Redesigning a nanobody against bacterial arsenate reductase

The starting design was a nanobody, a single antibody domain, modelled against a helical face of a bacterial arsenate reductase.

Target sequence: MYELIADKMTILYGIKNCDSVKKARLWLDNHEVTYQFHDFRVDGLSPEQLADFIDKAGWENLLNKRSTSWRQLDDQQKTNLNVSKATSLMLDNLTLIKRPVLETGEQLFIGFNTEKYQTLL

Starting nanobody: QVQLVESGGGLVQAGGSLRLSCAASGSTDSIVFTGWYRQAPGKERELVAAIFTIIDFIYYADSVKGRFTISRDNAKNTVYLQMNSLKPEDTAVYYCAAKPRGRRYDYWGQGTQVTVSS

Here is the predicted structure of the unmutated complex.
Amino acid sequence: MYELIADKMTILYGIKNCDSVKKARLWLDNHEVTYQFHDFRVDGLSPEQLADFIDKAGWENLLNKRSTSWRQLDDQQKTNLNVSKATSLMLDNLTLIKRPVLETGEQLFIGFNTEKYQTLL
Amino acid sequence: QVQLVESGGGLVQAGGSLRLSCAASGSTDSIVFTGWYRQAPGKERELVAAIFTIIDFIYYADSVKGRFTISRDNAKNTVYLQMNSLKPEDTAVYYCAAKPRGRRYDYWGQGTQVTVSS
Repeated sequence: MYELIADKMTILYGIKNCDSVKKARLWLDNHEVTYQFHDFRVDGLSPEQLADFIDKAGWENLLNKRSTSWRQLDDQQKTNLNVSKATSLMLDNLTLIKRPVLETGEQLFIGFNTEKYQTLL
Repeated sequence: QVQLVESGGGLVQAGGSLRLSCAASGSTDSIVFTGWYRQAPGKERELVAAIFTIIDFIYYADSVKGRFTISRDNAKNTVYLQMNSLKPEDTAVYYCAAKPRGRRYDYWGQGTQVTVSS
């Protein structure tokens, strides 16, 4: 029943004050793309939402190994990574997820990329 | 279309065990998530345990880790929640949910009451 209403929603996920997220929001606003903003620090992210991201993009593409949160993990947490371990890490700390994430229909774009964002038009 | 029927709830003393069952029927081939939620009176519904088959991941809420085990029997199209070392705070209506790929539509069971007396 509700599936027909939600089939074209565009959602931008990230952290409000992150530079790349600000750039993405400015681009979307300037091109009059309708979207919802989902702030990881305010809205969280459910296990279901993260599993969907992983299915669409792969855990390796989602995991932010350049973050302070990654550097603070101990060696055992960083070794022998697989989908299960990465999923648990990202659920425990959403700053381990790359940002922004743009969800449009069944597609997921990781990071801000103007060439990929152009397909929204 | 998928139909979900929970069973196995009831009254149990603290420290006891129950096993919940969630039998699925219908077109289950597209289901990528099957899980157990619970809702206590006046509280929001929370995910307790789930099998995310598409990514081969099993999730447990922190409050139940080490006490609850989720499993499935593919031949019976049934997911189980083994609940051990039950506490009064585990008292809730437990719901089975199944989600198809792409977040188009969620299926929910009717719920089964679990009551843990002190």

All structures here were computed, and every statement about binding is a prediction from a modelled interface, not a measurement. Residues are numbered sequentially along each chain, without an antibody numbering scheme.

The nanobody's second binding loop, CDR2, supplied much of the initial packing. Its F52, I54 and I55 lay along the target helix bearing P47, E48, A51, I54 and D55. Its F57 rested on target S84, T87 and L91 in a second helix, and its Y59 spanned target P47 and L91. F33 in CDR1 and framework Y37 met target E48, while framework L47 touched target P47. From CDR3, K99 and R101 formed salt bridges with target E48 and D55, respectively. Each trial modified the best design so far, called the parent sequence.

1. I55T, in CDR2, was predicted to bind far more weakly than the starting design. Isoleucine had packed against target A51, I54 and D55, whereas the threonine variant could not be placed reliably on the target. A smaller, more polar side chain probably gave up packing that this arrangement needed, and the replacement was dropped.

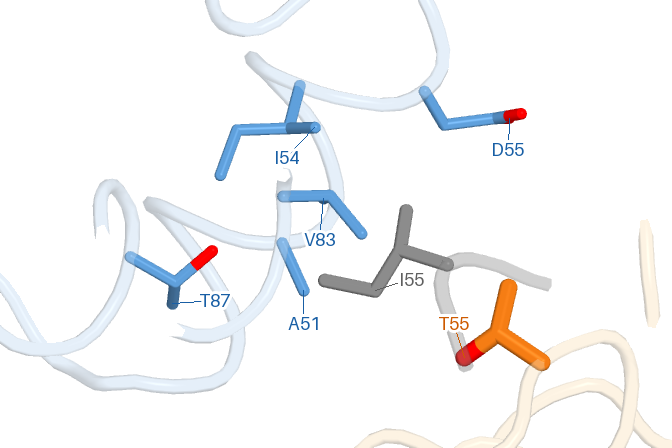
I55T laid onto the earlier pose near target A51, I54 and D55, with the old side chain gray, the new one orange and target residues blue. These views use one predicted model apiece and draw its polar contacts as dashes; the discussion ignores those that don't recur across predictions.

2. R104N, in CDR3, left predicted binding about the same. Arginine had no consistent partner on the target, and asparagine settled against target A6, in a loop near the start of the chain. The new contact brought no evident benefit, so the parent sequence kept R104.

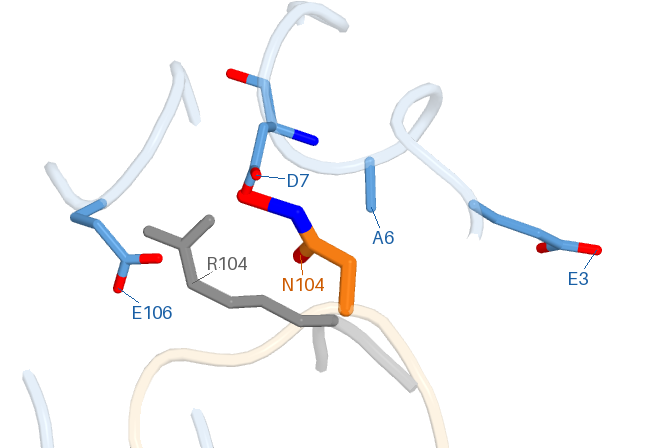
R104N beside target E3, A6, D7 and E106.

3. With K99L in CDR3, the nanobody was predicted to bind more tightly, and this became the parent sequence. Lysine's salt bridge with target E48 gave way to leucine packing against the same residue, and the nanobody shifted. Its F33 gained target P47 and A51 and its F52 traded target E48 for T87, while its I54 and I55 left target D55 and A51, respectively. Charged groups must shed water to pair up, so a salt bridge can be worth little, and the rearranged packing may have been worth more.

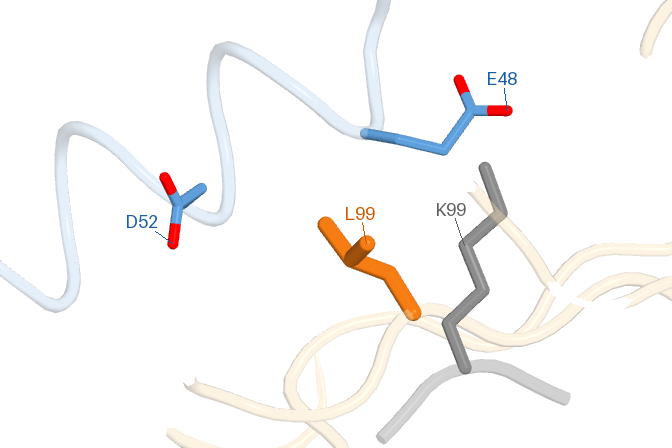
K99L with target E48 and D52.

4. The CDR2 replacement F57L was predicted to bind much more weakly and was discarded. The phenylalanine ring had covered target S84, T87, S88 and L91, and with leucine no dependable binding geometry emerged. Both residues are hydrophobic, which suggests that this helical patch needed the breadth and flatness of the ring.

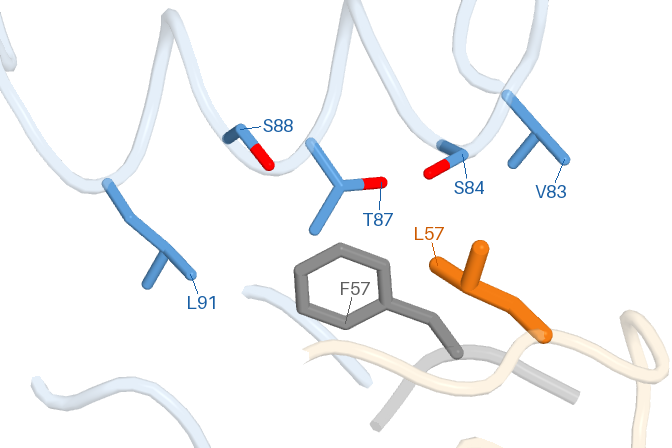
F57L against target S84, T87, S88 and L91.

5. Combining I55V/R103G/R104K gave a design predicted to bind far more weakly. In the parent sequence, I55 touched target I54 and V83, and R103 in CDR3 formed a salt bridge with target D7. The nanobody's R104 now hydrogen-bonded to the backbone of target A6 and M9 and paired with target E103. The variant had no convincing placement, and any of its replacements could have been responsible. None was kept.

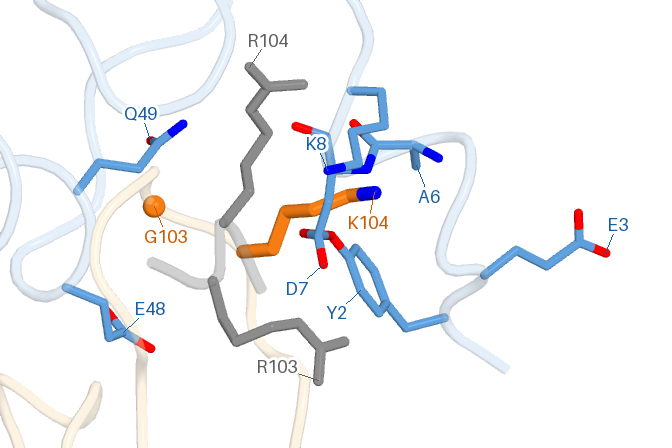
R104K and R103G laid onto the earlier pose, near target E3, A6, D7 and K8.

6. F57L/R103S/Y105D was also predicted to bind much more weakly. It removed the CDR2 ring from the target's second helix, along with the CDR3 side chains that had paired with target D7 and leaned on target A6. The resulting complex was too uncertain to read. Since F57L alone had been damaging, the result said little about the other two replacements.

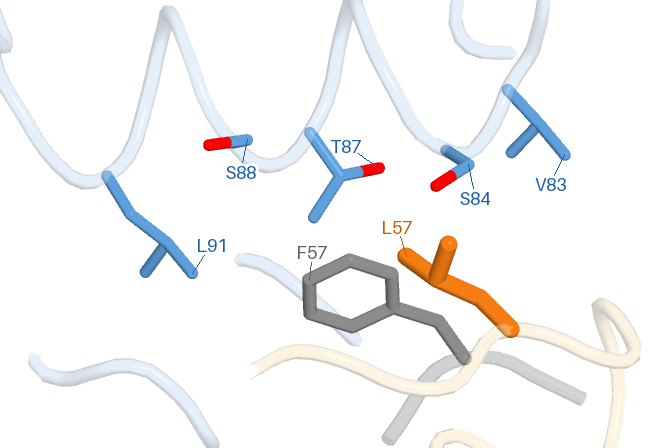
The F57L replacement among target V83, S84, T87, S88 and L91.

7. After F52Q, in CDR2, the nanobody was predicted to bind far more weakly, and the parent sequence stood. Phenylalanine had bridged both target helices, touching P47 and A51 on one and T87 and L91 on the other. The glutamine variant found no reliable pose, plausibly because a flexible polar amide suited this largely nonpolar surface poorly.

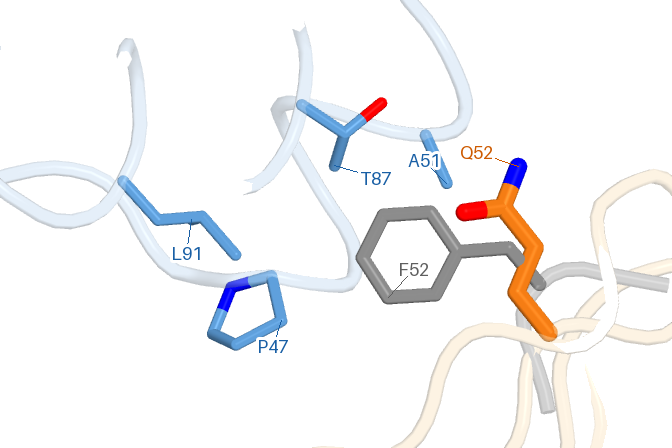
F52Q with target P47, A51, T87 and L91.

8. R101H, in CDR3, was predicted to bind more tightly and was carried forward with K99L. Where arginine had formed a salt bridge with target D55, histidine both hydrogen-bonded to it and packed against it. The pose moved again: the nanobody's Y59 gained target P47, its R103 left target D7 for D52, and its R104 made a backbone hydrogen bond with target I5, although its F52 lost target L91. The compact ring may have let CDR3 settle more favorably.

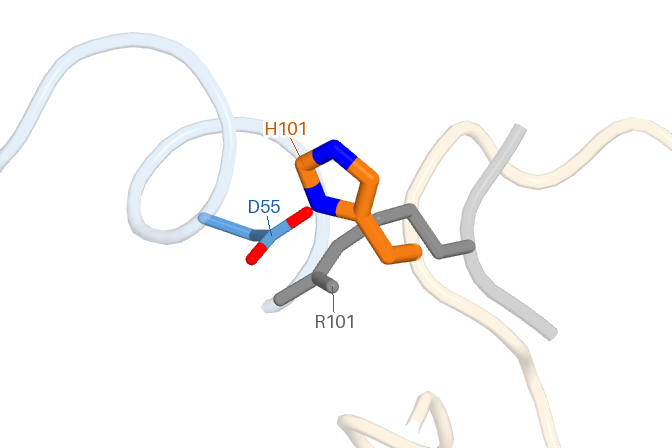
R101H next to target D55.

9. The F33L/G102M/Y107W variant was predicted to bind much more weakly than the new parent sequence. F33 had covered target P47, E48 and A51, but leucine only grazed E48. In CDR3, methionine packed on target D52, which glycine had merely brushed, while tryptophan kept little of tyrosine's contact with target Y2. The nanobody shifted, and its F52 lost target T87. Lost aromatic packing or added bulk could explain the outcome, but the trial did not separate them.

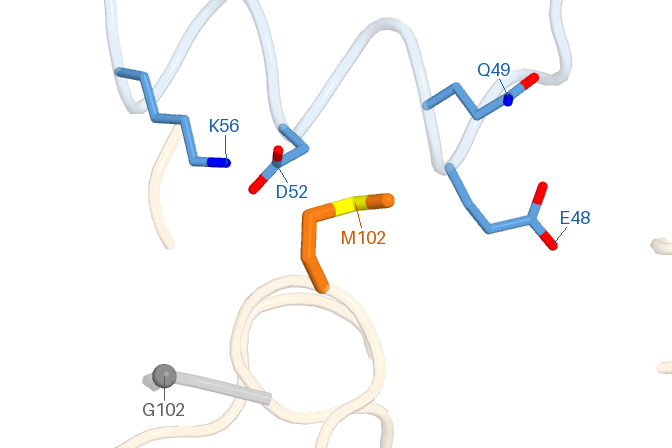
G102M near target E48, Q49, D52 and K56, with the old binder laid onto the new pose.

10. V32P/F57H/Y105F, with a replacement in each binding loop, was predicted to bind far more weakly. V32 had touched target D55, F57 the second helix, and Y105 the target strand residues Y2 and L4. No trustworthy pose remained for comparison. Proline may have distorted CDR1, and histidine offered a smaller, more polar ring at a position already sensitive to change.

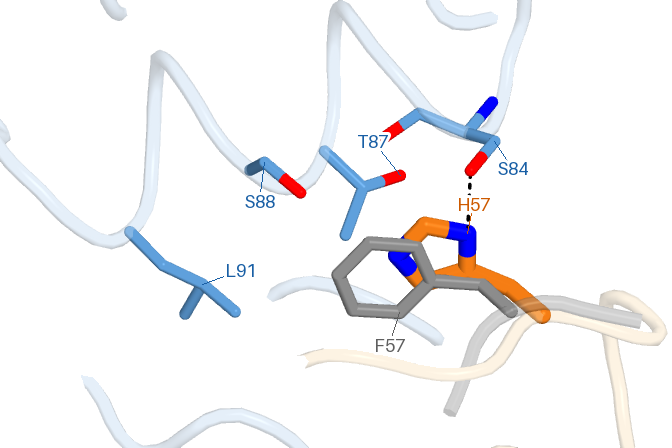
F57H facing target S84, T87, S88 and L91.

11. With F33M/R103Y/D106H, the design was predicted to bind more weakly and was set aside. In a shifted pose, methionine retained only a glancing contact with target E48, and tyrosine lost arginine's packing on target D52. In CDR3, D106 had made a backbone hydrogen bond with target E3 and touched target I5, whereas histidine just skimmed target E48. All three positions lost contact, so the cost could not be assigned to one.

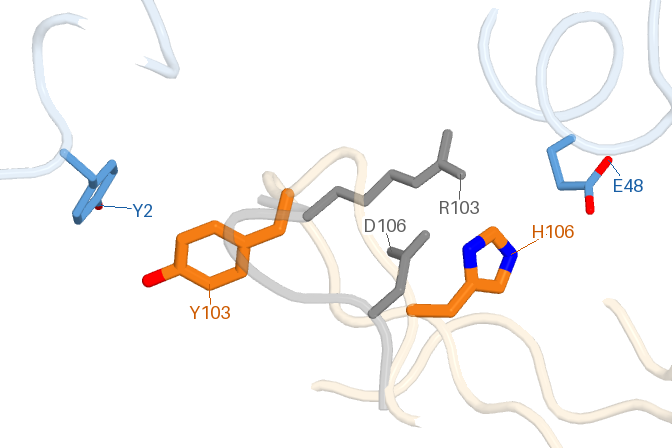
R103Y and D106H near target Y2 and E48, with the old binder laid onto the new pose.

12. Y59W/D106K/Y107L was predicted to bind much more weakly. Tryptophan preserved tyrosine's contact with target P47, and lysine gained a salt bridge with target E48. However, the backbone hydrogen bonds from nanobody positions 106 and 104 to target E3 and I5 disappeared, and leucine lost tyrosine's hold on target Y2. A new charge pair apparently could not make up for loosening CDR3 from the target's strand.

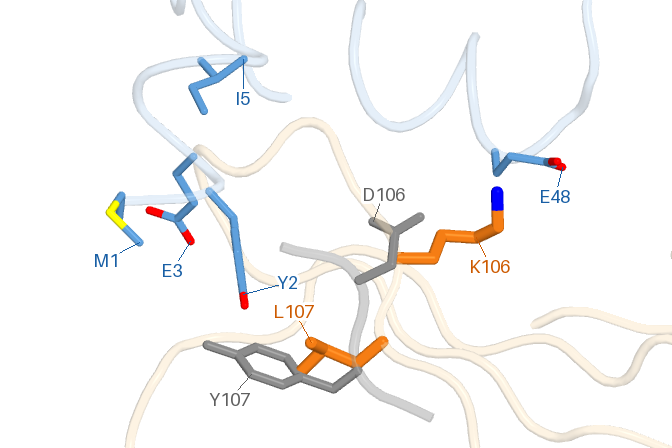
D106K and Y107L with target Y2, E3, I5 and E48.

13. The triple replacement F33R/F57R/Y107R was predicted to bind far more weakly. The original rings had packed on both target helices and on target Y2, and without them the nanobody could not be positioned with confidence. Although the site carried several acidic residues, flexible charged side chains were probably poor substitutes at these packing positions.

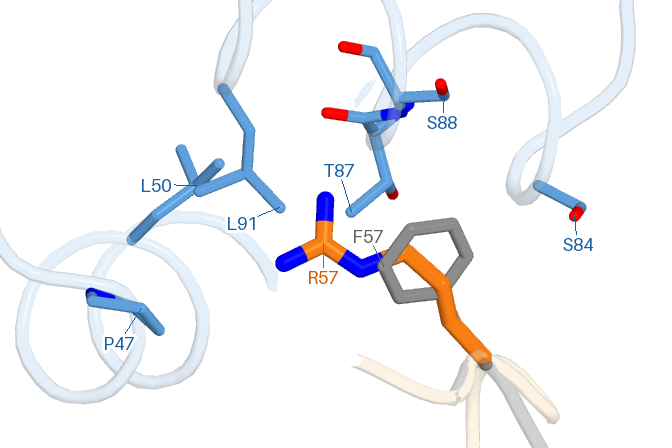
F57R laid onto the earlier pose, near target S84, T87, S88 and L91.

14. F33Y/L99K/D106W produced a nanobody predicted to bind much more weakly. Tyrosine hydrogen-bonded to the backbone of target A51 and D52 but lost phenylalanine's packing on target P47 and E48. Lysine paired with target D52 in place of leucine's contact with E48, and tryptophan lay against target E48 without the old backbone bond to target E3. Together, the new interactions seemed worth less than those they displaced, and the parent sequence stayed.

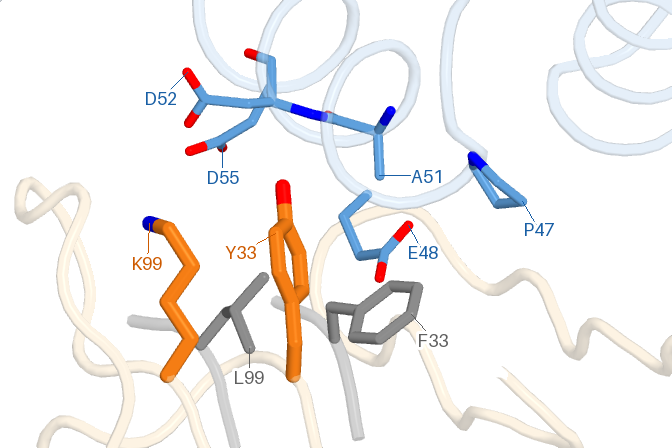
F33Y and L99K with target P47, E48, A51 and D52.

15. I55T, tried on the current parent sequence, made essentially no difference to predicted binding and was not adopted. Isoleucine now touched target V83 and T87, and threonine made no lasting contact. Elsewhere, the nanobody's G102 and R103 gained hydrogen bonds to target D55 and Q49. The contrast with trial 1 suggests that, after K99L and R101H had shifted the pose, the interface relied less on this side chain.

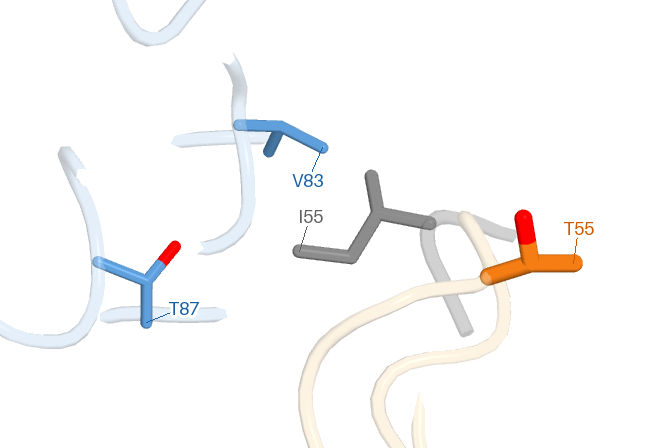
I55T beside target V83 and T87.

16. With L99W in CDR3, the design was predicted to bind far more weakly, so leucine stayed. Tryptophan still packed on target E48, but the nanobody's F33 lost target P47 and A51, and its V32 lost target D55. The bulky ring probably crowded CDR1 off the helix, undoing the F33 packing that had arrived with leucine.

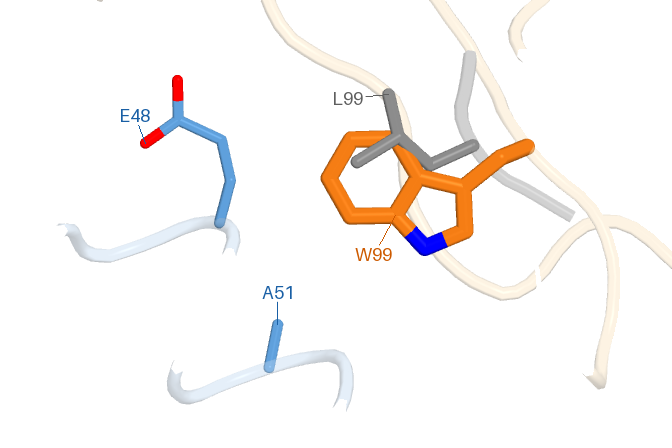
L99W with target E48 and A51.

17. V32N/F52A/Y59H was predicted to bind much more weakly. V32 had rested on target D55, F52 on target P47, A51 and T87, and Y59 on target P47. The variant yielded no credible complex. Removing the F52 ring was a plausible cause given trial 7, though the two polar replacements may have contributed.

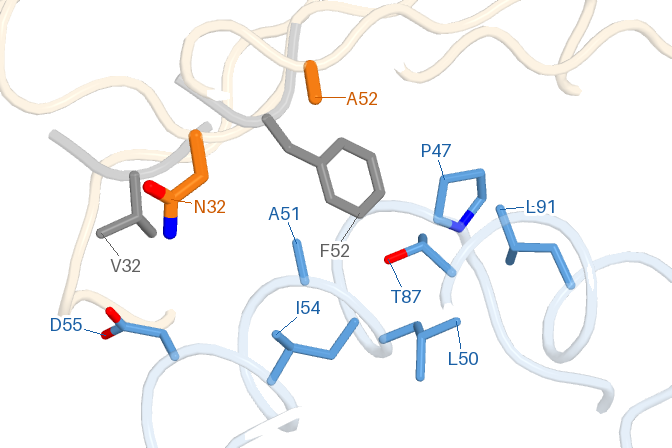
F52A and V32N near target P47, A51, D55 and T87.

18. V32I/Y59F/D106R was predicted to bind more tightly and became the parent sequence. Isoleucine kept valine's contact with target D55 and added D52, while phenylalanine held target P47 without tyrosine's hydroxyl. Arginine retained the backbone bond to target E3 and the packing on target I5, and added salt bridges with target E3 and E48. The nanobody's R103 also paired with target E48. Swapping a negative charge for a positive one between two glutamates likely helped, but none of these replacements was tested alone.

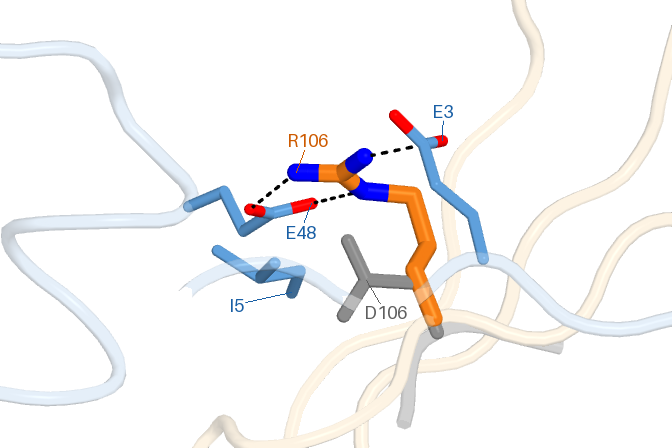
D106R with target E3, I5 and E48.

The best design overall carried V32I/Y59F/K99L/R101H/D106R. It was predicted to bind far more tightly than the starting nanobody, with a confidently modelled interface.

Final nanobody: QVQLVESGGGLVQAGGSLRLSCAASGSTDSIIFTGWYRQAPGKERELVAAIFTIIDFIFYADSVKGRFTISRDNAKNTVYLQMNSLKPEDTAVYYCAALPHGRRYRYWGQGTQVTVSS

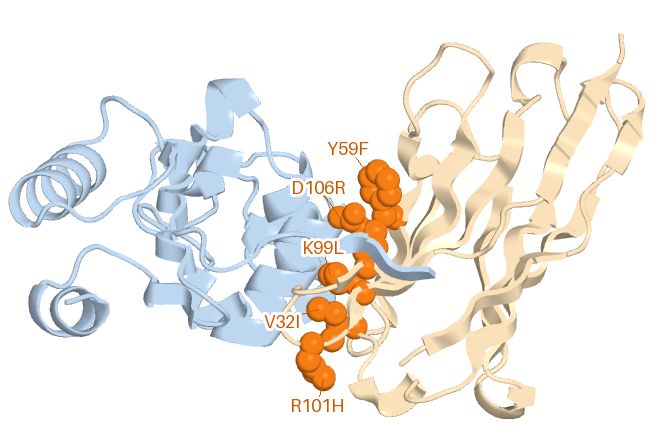
The whole final complex, with the target pale blue, the nanobody pale orange and side chains that differ from the start as orange spheres.

Against this target, the predictions favor aromatic packing across the two helices. The nanobody's F33 covered target P47, E48 and A51, its F52 bridged the helices, and its F57 lay over target S84, T87, S88 and L91, with its F59 supporting them at target P47. Along the acidic helix, they favor moderately sized side chains that fit closely: leucine at nanobody position 99 against target E48, histidine at 101 against target D55, and possibly isoleucine at 32.

They also favor keeping CDR3 alongside the target's first strand, with backbone hydrogen bonds from nanobody R104, R106 and the adjoining framework W108, and with its Y105 and Y107 on target Y2. Positive charge at nanobody position 106 accompanied a predicted gain only when that backbone pairing survived, though this evidence came from combined replacements. The changes to avoid are smaller or polar residues at nanobody positions 52 and 57, and probably 33, a bulky ring at 99, and salt bridges gained at the expense of packing or backbone pairing.